# Mutating a minibinder against a Bacteroidota periplasmic binding fold protein

The covered surface combines a short helix, neighboring strands and an aspartate-bearing loop with part of the target's hydrophobic N-terminal segment. The target is a type 1 periplasmic binding fold superfamily protein from Bacteroidota, possibly a single domain of it, and the binder has 66 residues. All structures and outcomes here are model predictions, plausible but untested by experiment.

Target sequence: MKMYYFTATKWAFGAIALSLFSLTGCDKHDHTSEENITRVELKLNGTGFSQTVAALETNGDGIWDSIGEITIPVGVSPILCEVFVYDETQTPTLNLTAEIIQESAEHLFTYQVSGANLTITPIDSDGNGGPLGRNTNWEPGAASNGTVQIKLYHEPSNKSNPSDPGGEVDFDITFPVKIQ

Starting binder sequence: MTLADEFVKEVAAEDDGKEYEDVNGKKLTLTELAKEYKELQESEGMSDQAFISDYEAVAEYLLENQ

In silico complex, binder last:
């Protein structure tokens, strides 16, 4: 096992050194509007493979201004995908990911693949025996082109039916996917 | 010993004992946060990778906002 992979020193150096106490004691985790989601970021990691892809909605009008292409090499499996969610209308940028994780019972990420030879499986938990879907394993097959539609639901009523779990859609993004 | 068990030990070794307030107003150290997520992982069968990823995202948020 790679011990240096797990050192918490990376945490303390990166986070503390950069974020001086400018907002302590103010709205450190006030109710954030999920309608202000301006950046959804996918971090994909596998053996010899790393990619970050984002969707950007920079003016708050609900229309994605930029959607990155997911490009996956044939033969890299499994790939861990992590979703990060931000509100960039705030100064500093508000990282919504932590609130979603801590409210995992009230949230669900869903993934709908079309046209690509790709299987996506959640590997996390919402604390109630169901998934959150923020962490998924991706298993690409043969070379192909398609899409992955990723949605975040708030207060889904039926997580056992990810095609129609109910609740409100916080975001809905269709990423192009190329397996090559 | 699992990957998650080793991760909790490394967090505990580096933790200086400072308490942070989470999104629900609960005060805890980074070690206590890691143990809370480890208990969740054990009861729900969450993967080691998902445990570490979720812990890291929450801990980074706490460090940046306090």
């Amino acid at each position: 096992m790679k011990m240096y992979y797990f050192t918490a020193t990376k945490w303390a150096f990166g986070a503390i050194a950069l974020s001086l106490f400018s907002l302590t004691g103010c709205d450190k985790h006030d109710h954030t509007s999920e309608e202000n989601i301006t950046r959804v970021e996918l971090k994909l990691n596998g053996t010899g493979f790393s990619q970050t892809v984002a969707a950007l909605e920079t003016n708050g009008d609900g229309i994605w201004d930029s959607i990155g292409e997911i490009t996956i090499p044939v033969g890299v499996s499994p790939i861990l995908c992590e979703v990060f969610v931000y509100d960039e209308t705030q100064t500093p940028t508000l990282n919504l990911t932590a609130e979603i994780i801590q409210e995992s019972a009230e949230h669900l990420f869903t993934y709908q693949v079309s046209g690509a030879n790709l299987t996506i499986t959640p590997i996390d938990s919402d604390g109630n025996g169901g998934p959150l879907g923020r962490n998924t394993n991706w298993e690409p097959g043969a070379a192909s082109n398609g899409t992955v539609q990723i949605k975040l639901y708030h207060e889904p009523s039926n997580k056992s039916n990810p095609s129609d779990p109910g609740g409100e859609v916080d975001f809905d993004i269709t990423f192009p996917v190329k397996i090559q | 010993m699992t990957l998650a068990d080793e991760f909790v030990k490394e967090v505990a070794a580096e933790d200086d004992g400072k308490e942070y307030e989470d999104v629900n107003g609960k005060k805890l150290t980074l070690t206590e946060l890691a143990k809370e997520y480890k208990e969740l992982q054990e009861s729900e069968g969450m993967s080691d990778q998902a445990f570490i990823s979720d812990y890291e995202a929450v801990a980074e948020y706490l460090l940046e906002n306090q």

At the outset, the binder's third helix supplies most of the interface, meeting target residues Ala98, Ile101, Gln102 and Arg134 as well as the N-terminal Trp11. Its second helix and the following loop lie against the target loop around Ser125. All mutations are in the binder. Each design is built on and compared with the current lead, initially the starting binder.

## 1. F7V

Phe7, in the binder's first helix, only grazes target Trp11. Calculations indicate that F7V strongly disfavors complex formation. Val7 makes no lasting target contact, and the binder adopts a different pose. So marginal a contact hardly explains the loss; the large ring may instead support the binder's own fold. Phe7 is retained.

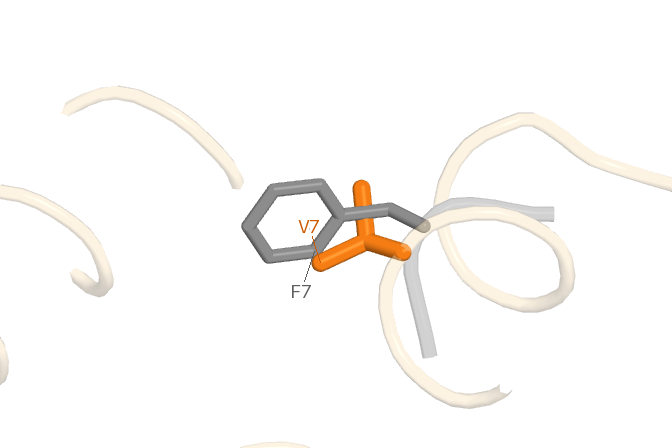
F7V, with no target residue near enough to draw; close-ups show the old side chain in gray, the new in orange and target residues in blue. Throughout, dashed lines are the polar contacts of just the one model drawn; the text counts only contacts that most of the models share.

## 2. V58L

Val58, in the third helix, rests against target Ala98, Ile101 and Gln102. The V58L mutant is predicted to bind far less avidly than the current lead. The model finds no reliable placement for it. Leucine is also hydrophobic but reaches farther, which suggests that it overfills a close fit against the target helix. Val58 stays.

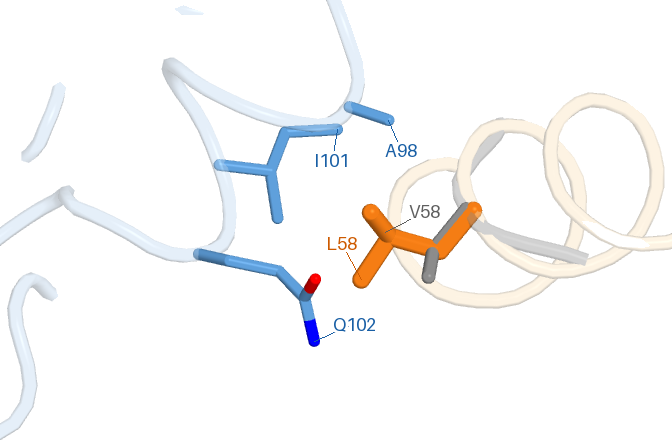
V58L overlaid beside target Ala98, Ile101 and Gln102.

## 3. S53Y

Ser53, in the third helix, hydrogen-bonds to target Glu82, Arg134 and Asn135. Following S53Y, the target is expected to be bound worse than by the current lead. In a different pose, Tyr53 contacts target Ile101, Asp124, Ser125 and Leu132 and hydrogen-bonds to the Ser125 backbone. The ring probably cannot fit the polar site that serine occupies, and its new contacts apparently fail to compensate. The mutation is dropped.

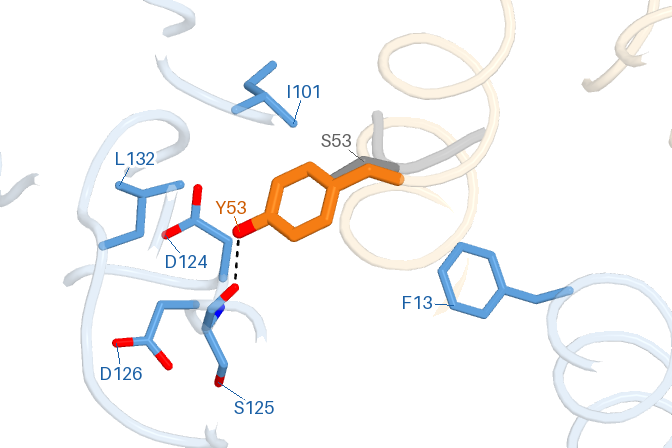
S53Y with target Ile101, Asp124, Ser125 and Leu132.

## 4. Q66D

Gln66, the binder's last residue, lightly brushes target Phe21 and Thr24. With Q66D, the modelled binder becomes neither appreciably tighter nor weaker. Asp66 skims target Ala17, and a shift in pose separates binder Glu56 from target Trp11 and binder Glu44 from the like-charged target Asp126. This terminal position seems to contribute little, and the lead is unchanged.

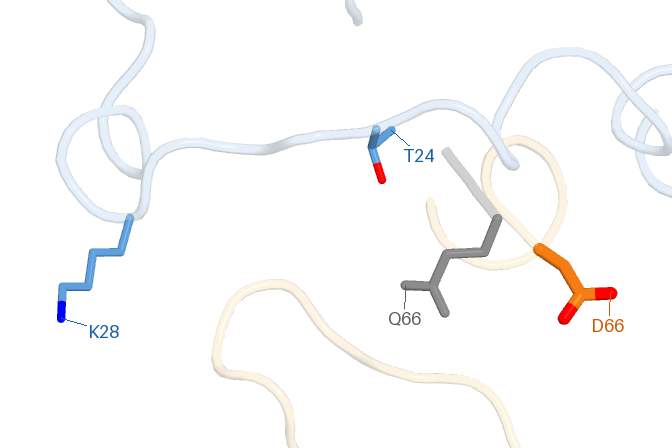
Q66D with target Thr24 and Lys28.

## 5. M46Q and I52E

Met46, in the loop before the third helix, lies against target Asp124 and Ser125, while Ile52 in that helix has no persistent target contact. The prediction for M46Q with I52E is a large loss in affinity. No dependable pose emerges. Glutamine may pack less well than methionine, or glutamate may disturb the binder's hydrophobic interior; the pair does not separate these possibilities. Neither is kept.

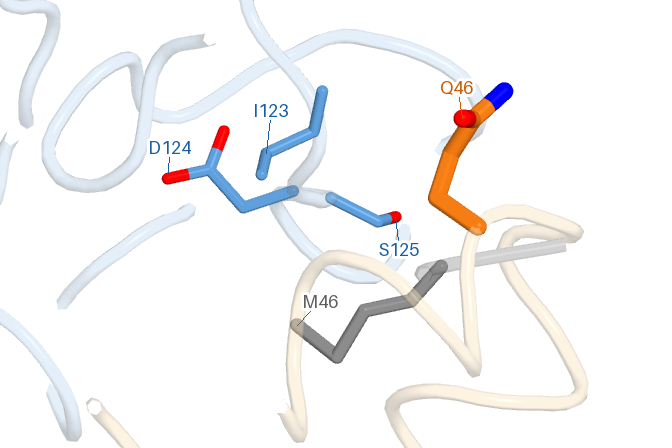
M46Q overlaid beside target Ile123, Asp124 and Ser125.

## 6. E10K and V23G

Glu10, in the first helix, is in faint contact with target Phe6, Thr7 and Ala8. Loop residue Val23 packs against target His29 and Gln102 and hydrogen-bonds to both through its backbone. Should E10K and V23G be adopted, the target is predicted to be held much more weakly. The complex has no well-defined arrangement. Glycine removes packing and may loosen the loop, although the charge reversal could also be responsible. Both are discarded.

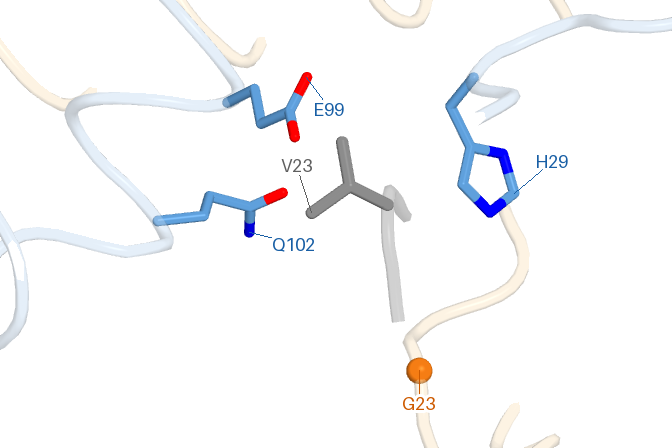
V23G overlaid beside target His29, Glu99 and Gln102.

## 7. E14M and Y61I

Glu14, in the first helix, just reaches target Thr9, and Tyr61, in the third, leans on target Ala98. Calculations indicate that E14M with Y61I heavily disfavors the complex. The binder cannot be placed with confidence. Branched isoleucine may fit poorly beside the target helix, but the effect cannot be separated from that of methionine replacing a charged residue. The lead stands.

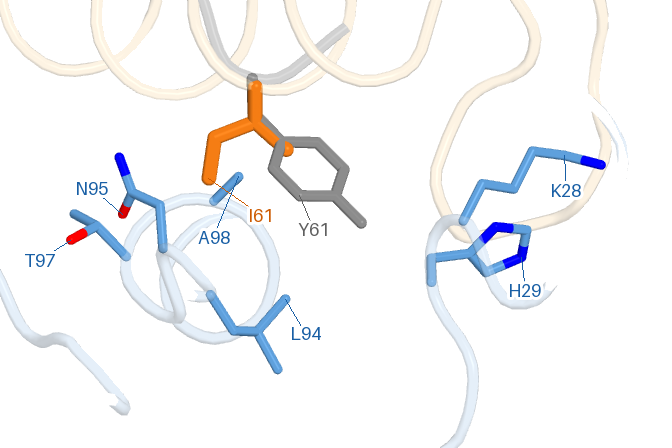
Y61I overlaid beside target Leu94, Asn95, Thr97 and Ala98.

## 8. E64I

Glu64, near the end of the third helix, contacts target Ser19. The E64I mutant should, by the model, bind about as avidly as the current lead. Ile64 only grazes target Leu20, and binder Glu56 leaves target Trp11 as the pose shifts. The hydrophobic side chain apparently finds no pocket to reward it and is not carried forward.

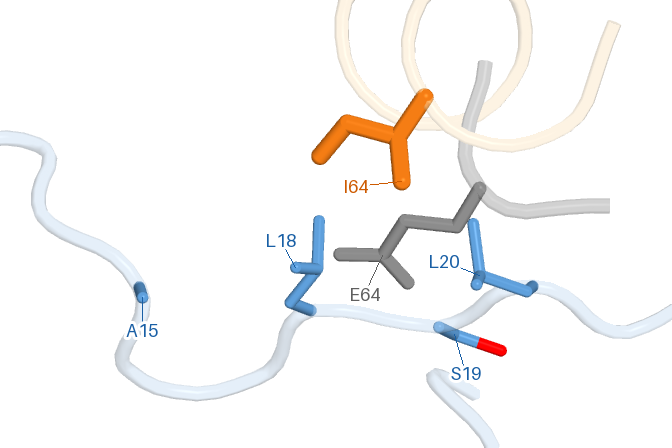
E64I with target Ala15, Leu18, Ser19 and Leu20.

## 9. Y20F and Y55G

Tyr20, in the binder's first strand, has no stable target contact, whereas Tyr55 in the third helix packs against target Trp11. Following Y20F and Y55G, predicted binding is far worse than for the current lead. No credible pose is found. Glycine removes an aromatic ring and can destabilize the middle of a helix, though the hydroxyl lost at position 20 may matter too. Both tyrosines remain.

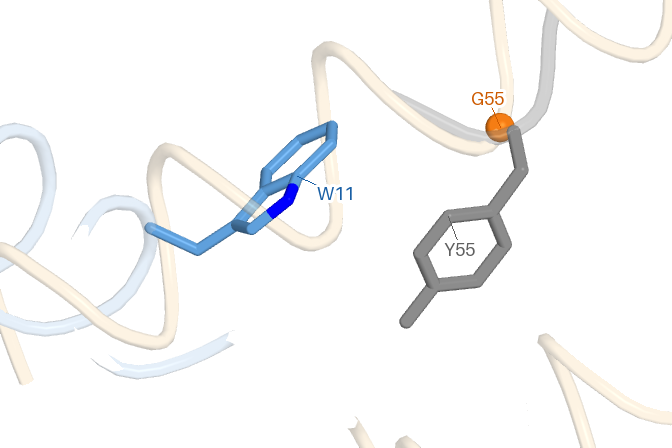
Y55G overlaid beside target Trp11.

## 10. Y55F

Y55F alone removes just the hydroxyl from the ring that meets target Trp11. Once it is introduced, the computed binder becomes much weaker. The pose is different, and Phe55 has no sustained target contact. Tyr55 forms no hydrogen bond to the target, so the contacts do not explain this sensitivity; the hydroxyl may serve the binder's own structure. Tyr55 is retained.

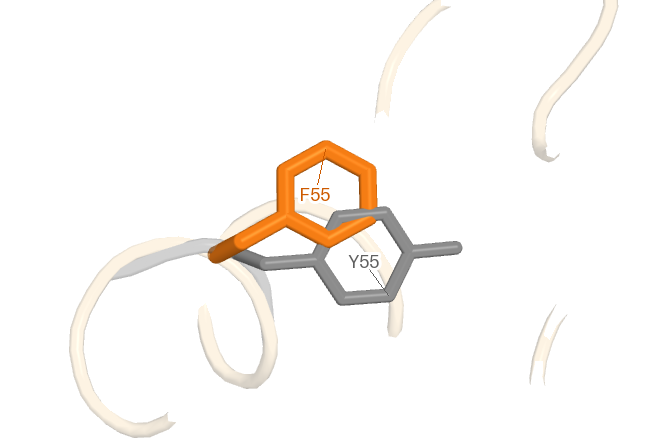
Y55F, with no target residue near enough to draw.

## 11. L63D and E64Q

In the third helix, Leu63 packs against target Trp11 and Ile16, and Glu64 against target Ser19. The model's reading of L63D with E64Q is no real difference in affinity. Asp63 leaves the interface, and Gln64 brushes target Ile16 and Ala17. The shifted pose also parts binder Val23 from target Gln102 and binder Glu56 from target Trp11. Leucine's grip on the N-terminal segment thus appears dispensable, but the pair is not adopted.

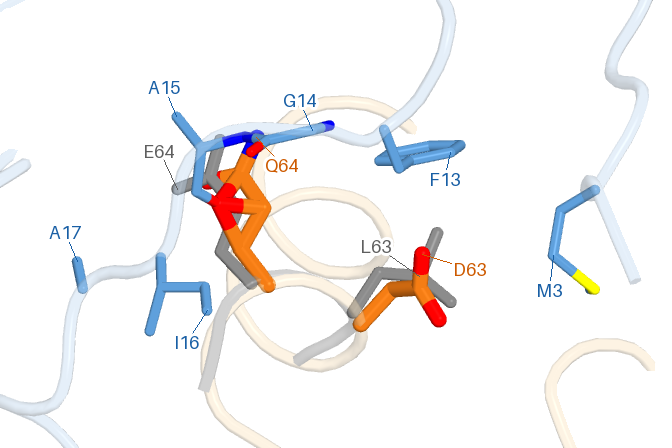
L63D and E64Q with target Phe13, Ala15, Ile16 and Ala17.

## 12. N65E

Asn65, at the end of the third helix, makes slight contact with target Thr24. With N65E, the target is expected to be held about equally tightly. Glu65 finds no regular partner, and the pose shifts, again separating binder Glu56 from target Trp11. The added charge probably faces solvent. Asn65 stays.

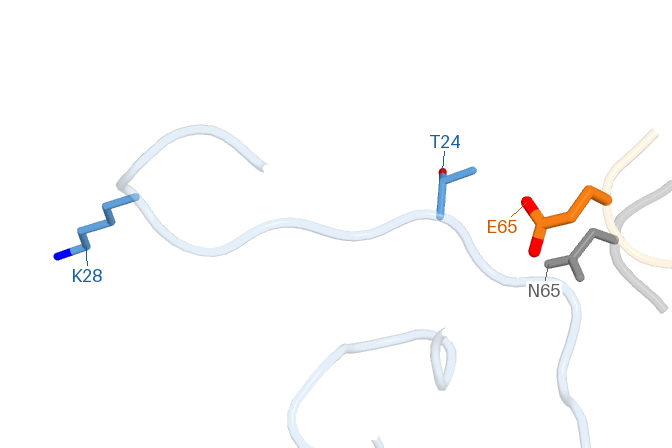
N65E with target Thr24 and Lys28.

## 13. Y61G

Y61G removes the third-helix side chain that leans on target Ala98. Calculations indicate that it favors complex formation, and this design becomes the current lead. Gly61 only skims target Asn95 and Ala98, but the pose shifts and binder Glu64 gains a hydrogen bond to Asn95. Binder Ser47 loses its backbone hydrogen bond to target Ile123, and binder Ala50 and Glu56 lose packing against target Asn135 and Trp11, respectively. Removing bulk, which isoleucine would have kept, plausibly lets the end of the helix settle against the Asn95 loop.

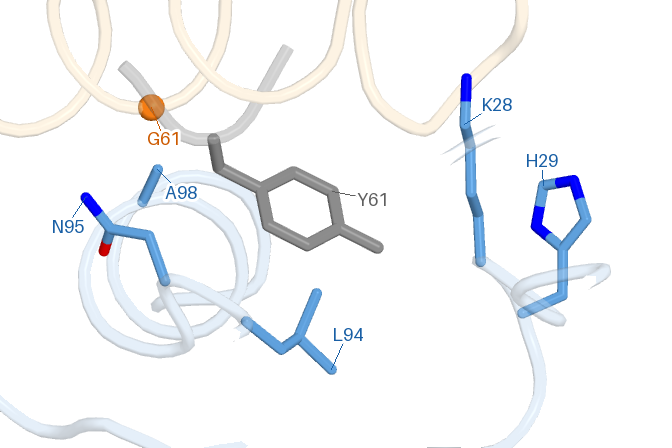
Y61G with target Leu94, Asn95 and Ala98.

## 14. Y37L and A59W

Tyr37, in the second helix, packs against target Ile101, and Ala59, in the third, against target Trp11. The Y37L/A59W mutant is predicted to bind much less avidly than the current lead. Neither new residue keeps a target contact, although binder Ala50 regains target Asn135 in the shifted pose. Leucine may be too short to reach Ile101, or tryptophan too large for the alanine site. Both mutations are dropped.

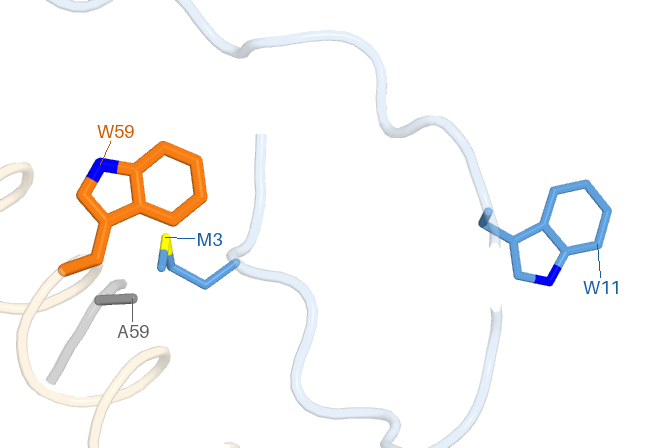
A59W with target Met3 and Trp11.

## 15. L3E

Leu3, in the first helix, touches target Met1 in the starting complex but has no consistent contact in the current lead. Following L3E, the target is expected to be bound better, so the mutation joins Y61G in the lead. Glu3 also stays clear of the target. The pose shifts, with binder Asp54 gaining packing against target Asp124 and losing its hydrogen bond to target Asn135. These contacts do not explain the gain, though glutamate near a helix N-terminus can stabilize that helix.

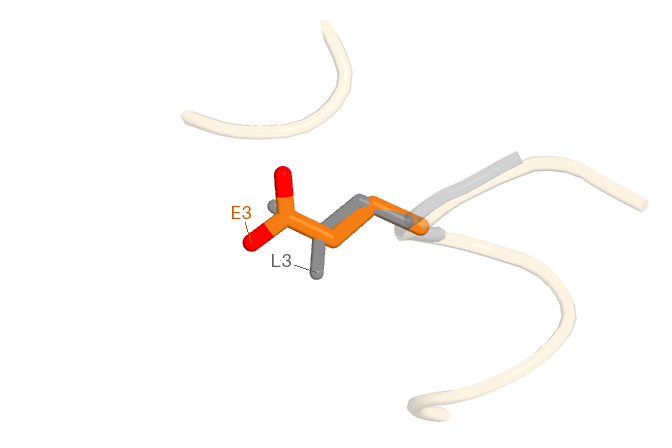
L3E, with no target residue near enough to draw.

## 16. D54R and N65W

Asp54, in the third helix, forms a salt bridge with target Arg134 and packs against target Ile101 and the like-charged Asp124. Asn65 now contacts target Leu94 and Asn95 and hydrogen-bonds to the Asn95 backbone. With D54R and N65W, the modelled binder becomes far weaker. Its position on the target is unresolved. Arginine would replace the salt bridge with repulsion, and tryptophan could crowd the Asn95 loop, so either may be responsible. Neither is kept.

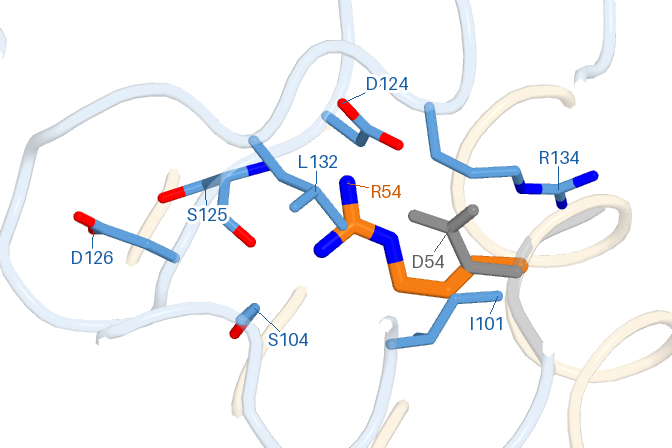
D54R overlaid beside target Ile101, Asp124 and Arg134.

## 17. L40K and L63E

Leu40, in the second helix, grazes target Ser125 and Gly127, while Leu63 no longer has a lasting contact. The prediction for L40K with L63E is a gain in affinity, and both enter the current lead. Lys40 hydrogen-bonds to target Ser104 and the Ser125 backbone, and binder Asp54 recovers its hydrogen bond to target Asn135 as the pose shifts. Glu63 remains off the interface. A long, positive side chain plausibly suits this polar, acidic loop, but neither mutation is tested alone.

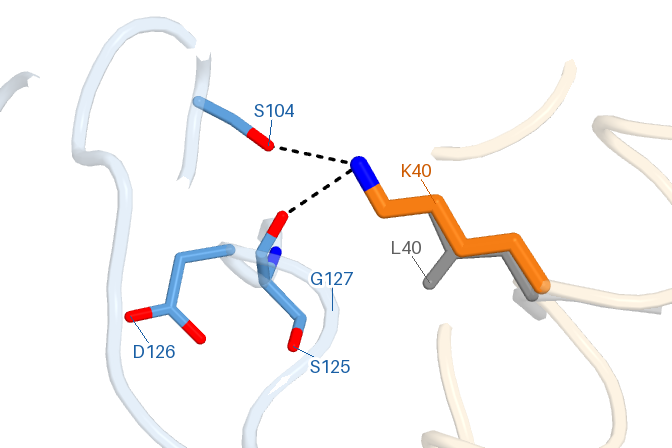
L40K with target Ser104, Ser125, Asp126 and Gly127.

## 18. G61S

Gly61 sits in light contact with target Asn95 and Ala98. Should G61S be adopted, the target is predicted to be held far more weakly. Ser61 brushes the same residues, but the shifted pose breaks the hydrogen bond from binder Glu64 to Asn95 and pulls binder Val23 off target Glu99 and Glu103. Binder Ser47, Ala50 and Ser53 regain contacts with target Ile123, Asn135 and Glu82, respectively, apparently without compensating. Even a small side chain seems to obstruct the fit that glycine allows, so Gly61 stays.

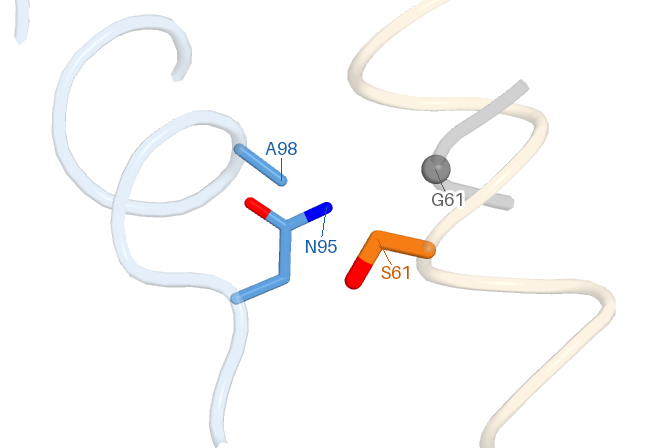
G61S with target Asn95 and Ala98.

## The final design and what the target favors

The best design overall is design 17, carrying L3E, L40K, Y61G and L63E. It is predicted to bind far better than the starting binder, with a confidently modelled interface.

Final binder sequence: MTEADEFVKEVAAEDDGKEYEDVNGKKLTLTELAKEYKEKQESEGMSDQAFISDYEAVAEGLEENQ

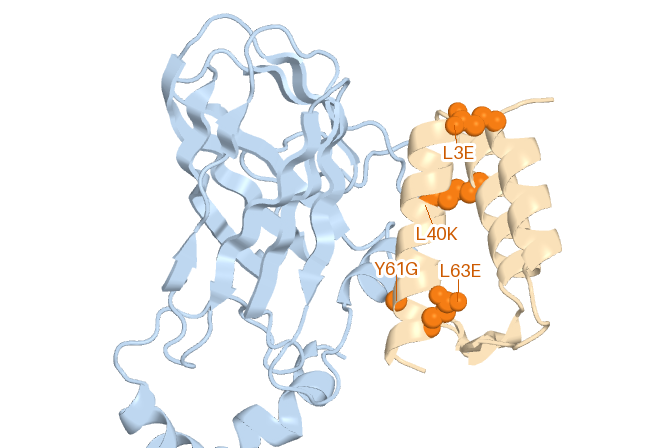
The final complex, with the target in pale blue, the binder in pale orange and side chains that differ from the start as orange spheres.

The predictions favor close packing on the target helix around Ile101 and Gln102, supplied by binder Val23, Tyr37 and a compact Val58. Beside it, they favor a small hydroxyl side chain at binder position 53 for target Glu82, Arg134 and Asn135, and an acidic one at 54 for Arg134. The target's Ile123–Gly129 loop takes packing from binder Met46 and Ala50 and hydrogen bonds from binder Glu44 and Lys40. Glycine is preferred at binder position 61, with polar Glu64 and Asn65 meeting target Asn95. Support for binder positions 23, 37, 40, 46 and 54 comes only from contacts and paired mutations, and positions 44 and 50 are never varied.

The predictions disfavor added bulk at binder positions 53, 58 and 61, as well as replacing Phe7 with valine or Tyr55 with phenylalanine, although neither residue is a steady part of the final interface. Binder positions 3 and 63 lie off that interface and accept glutamate. Hydrophobic contacts with the target's N-terminal segment appear to offer little, and none persists in the final complex.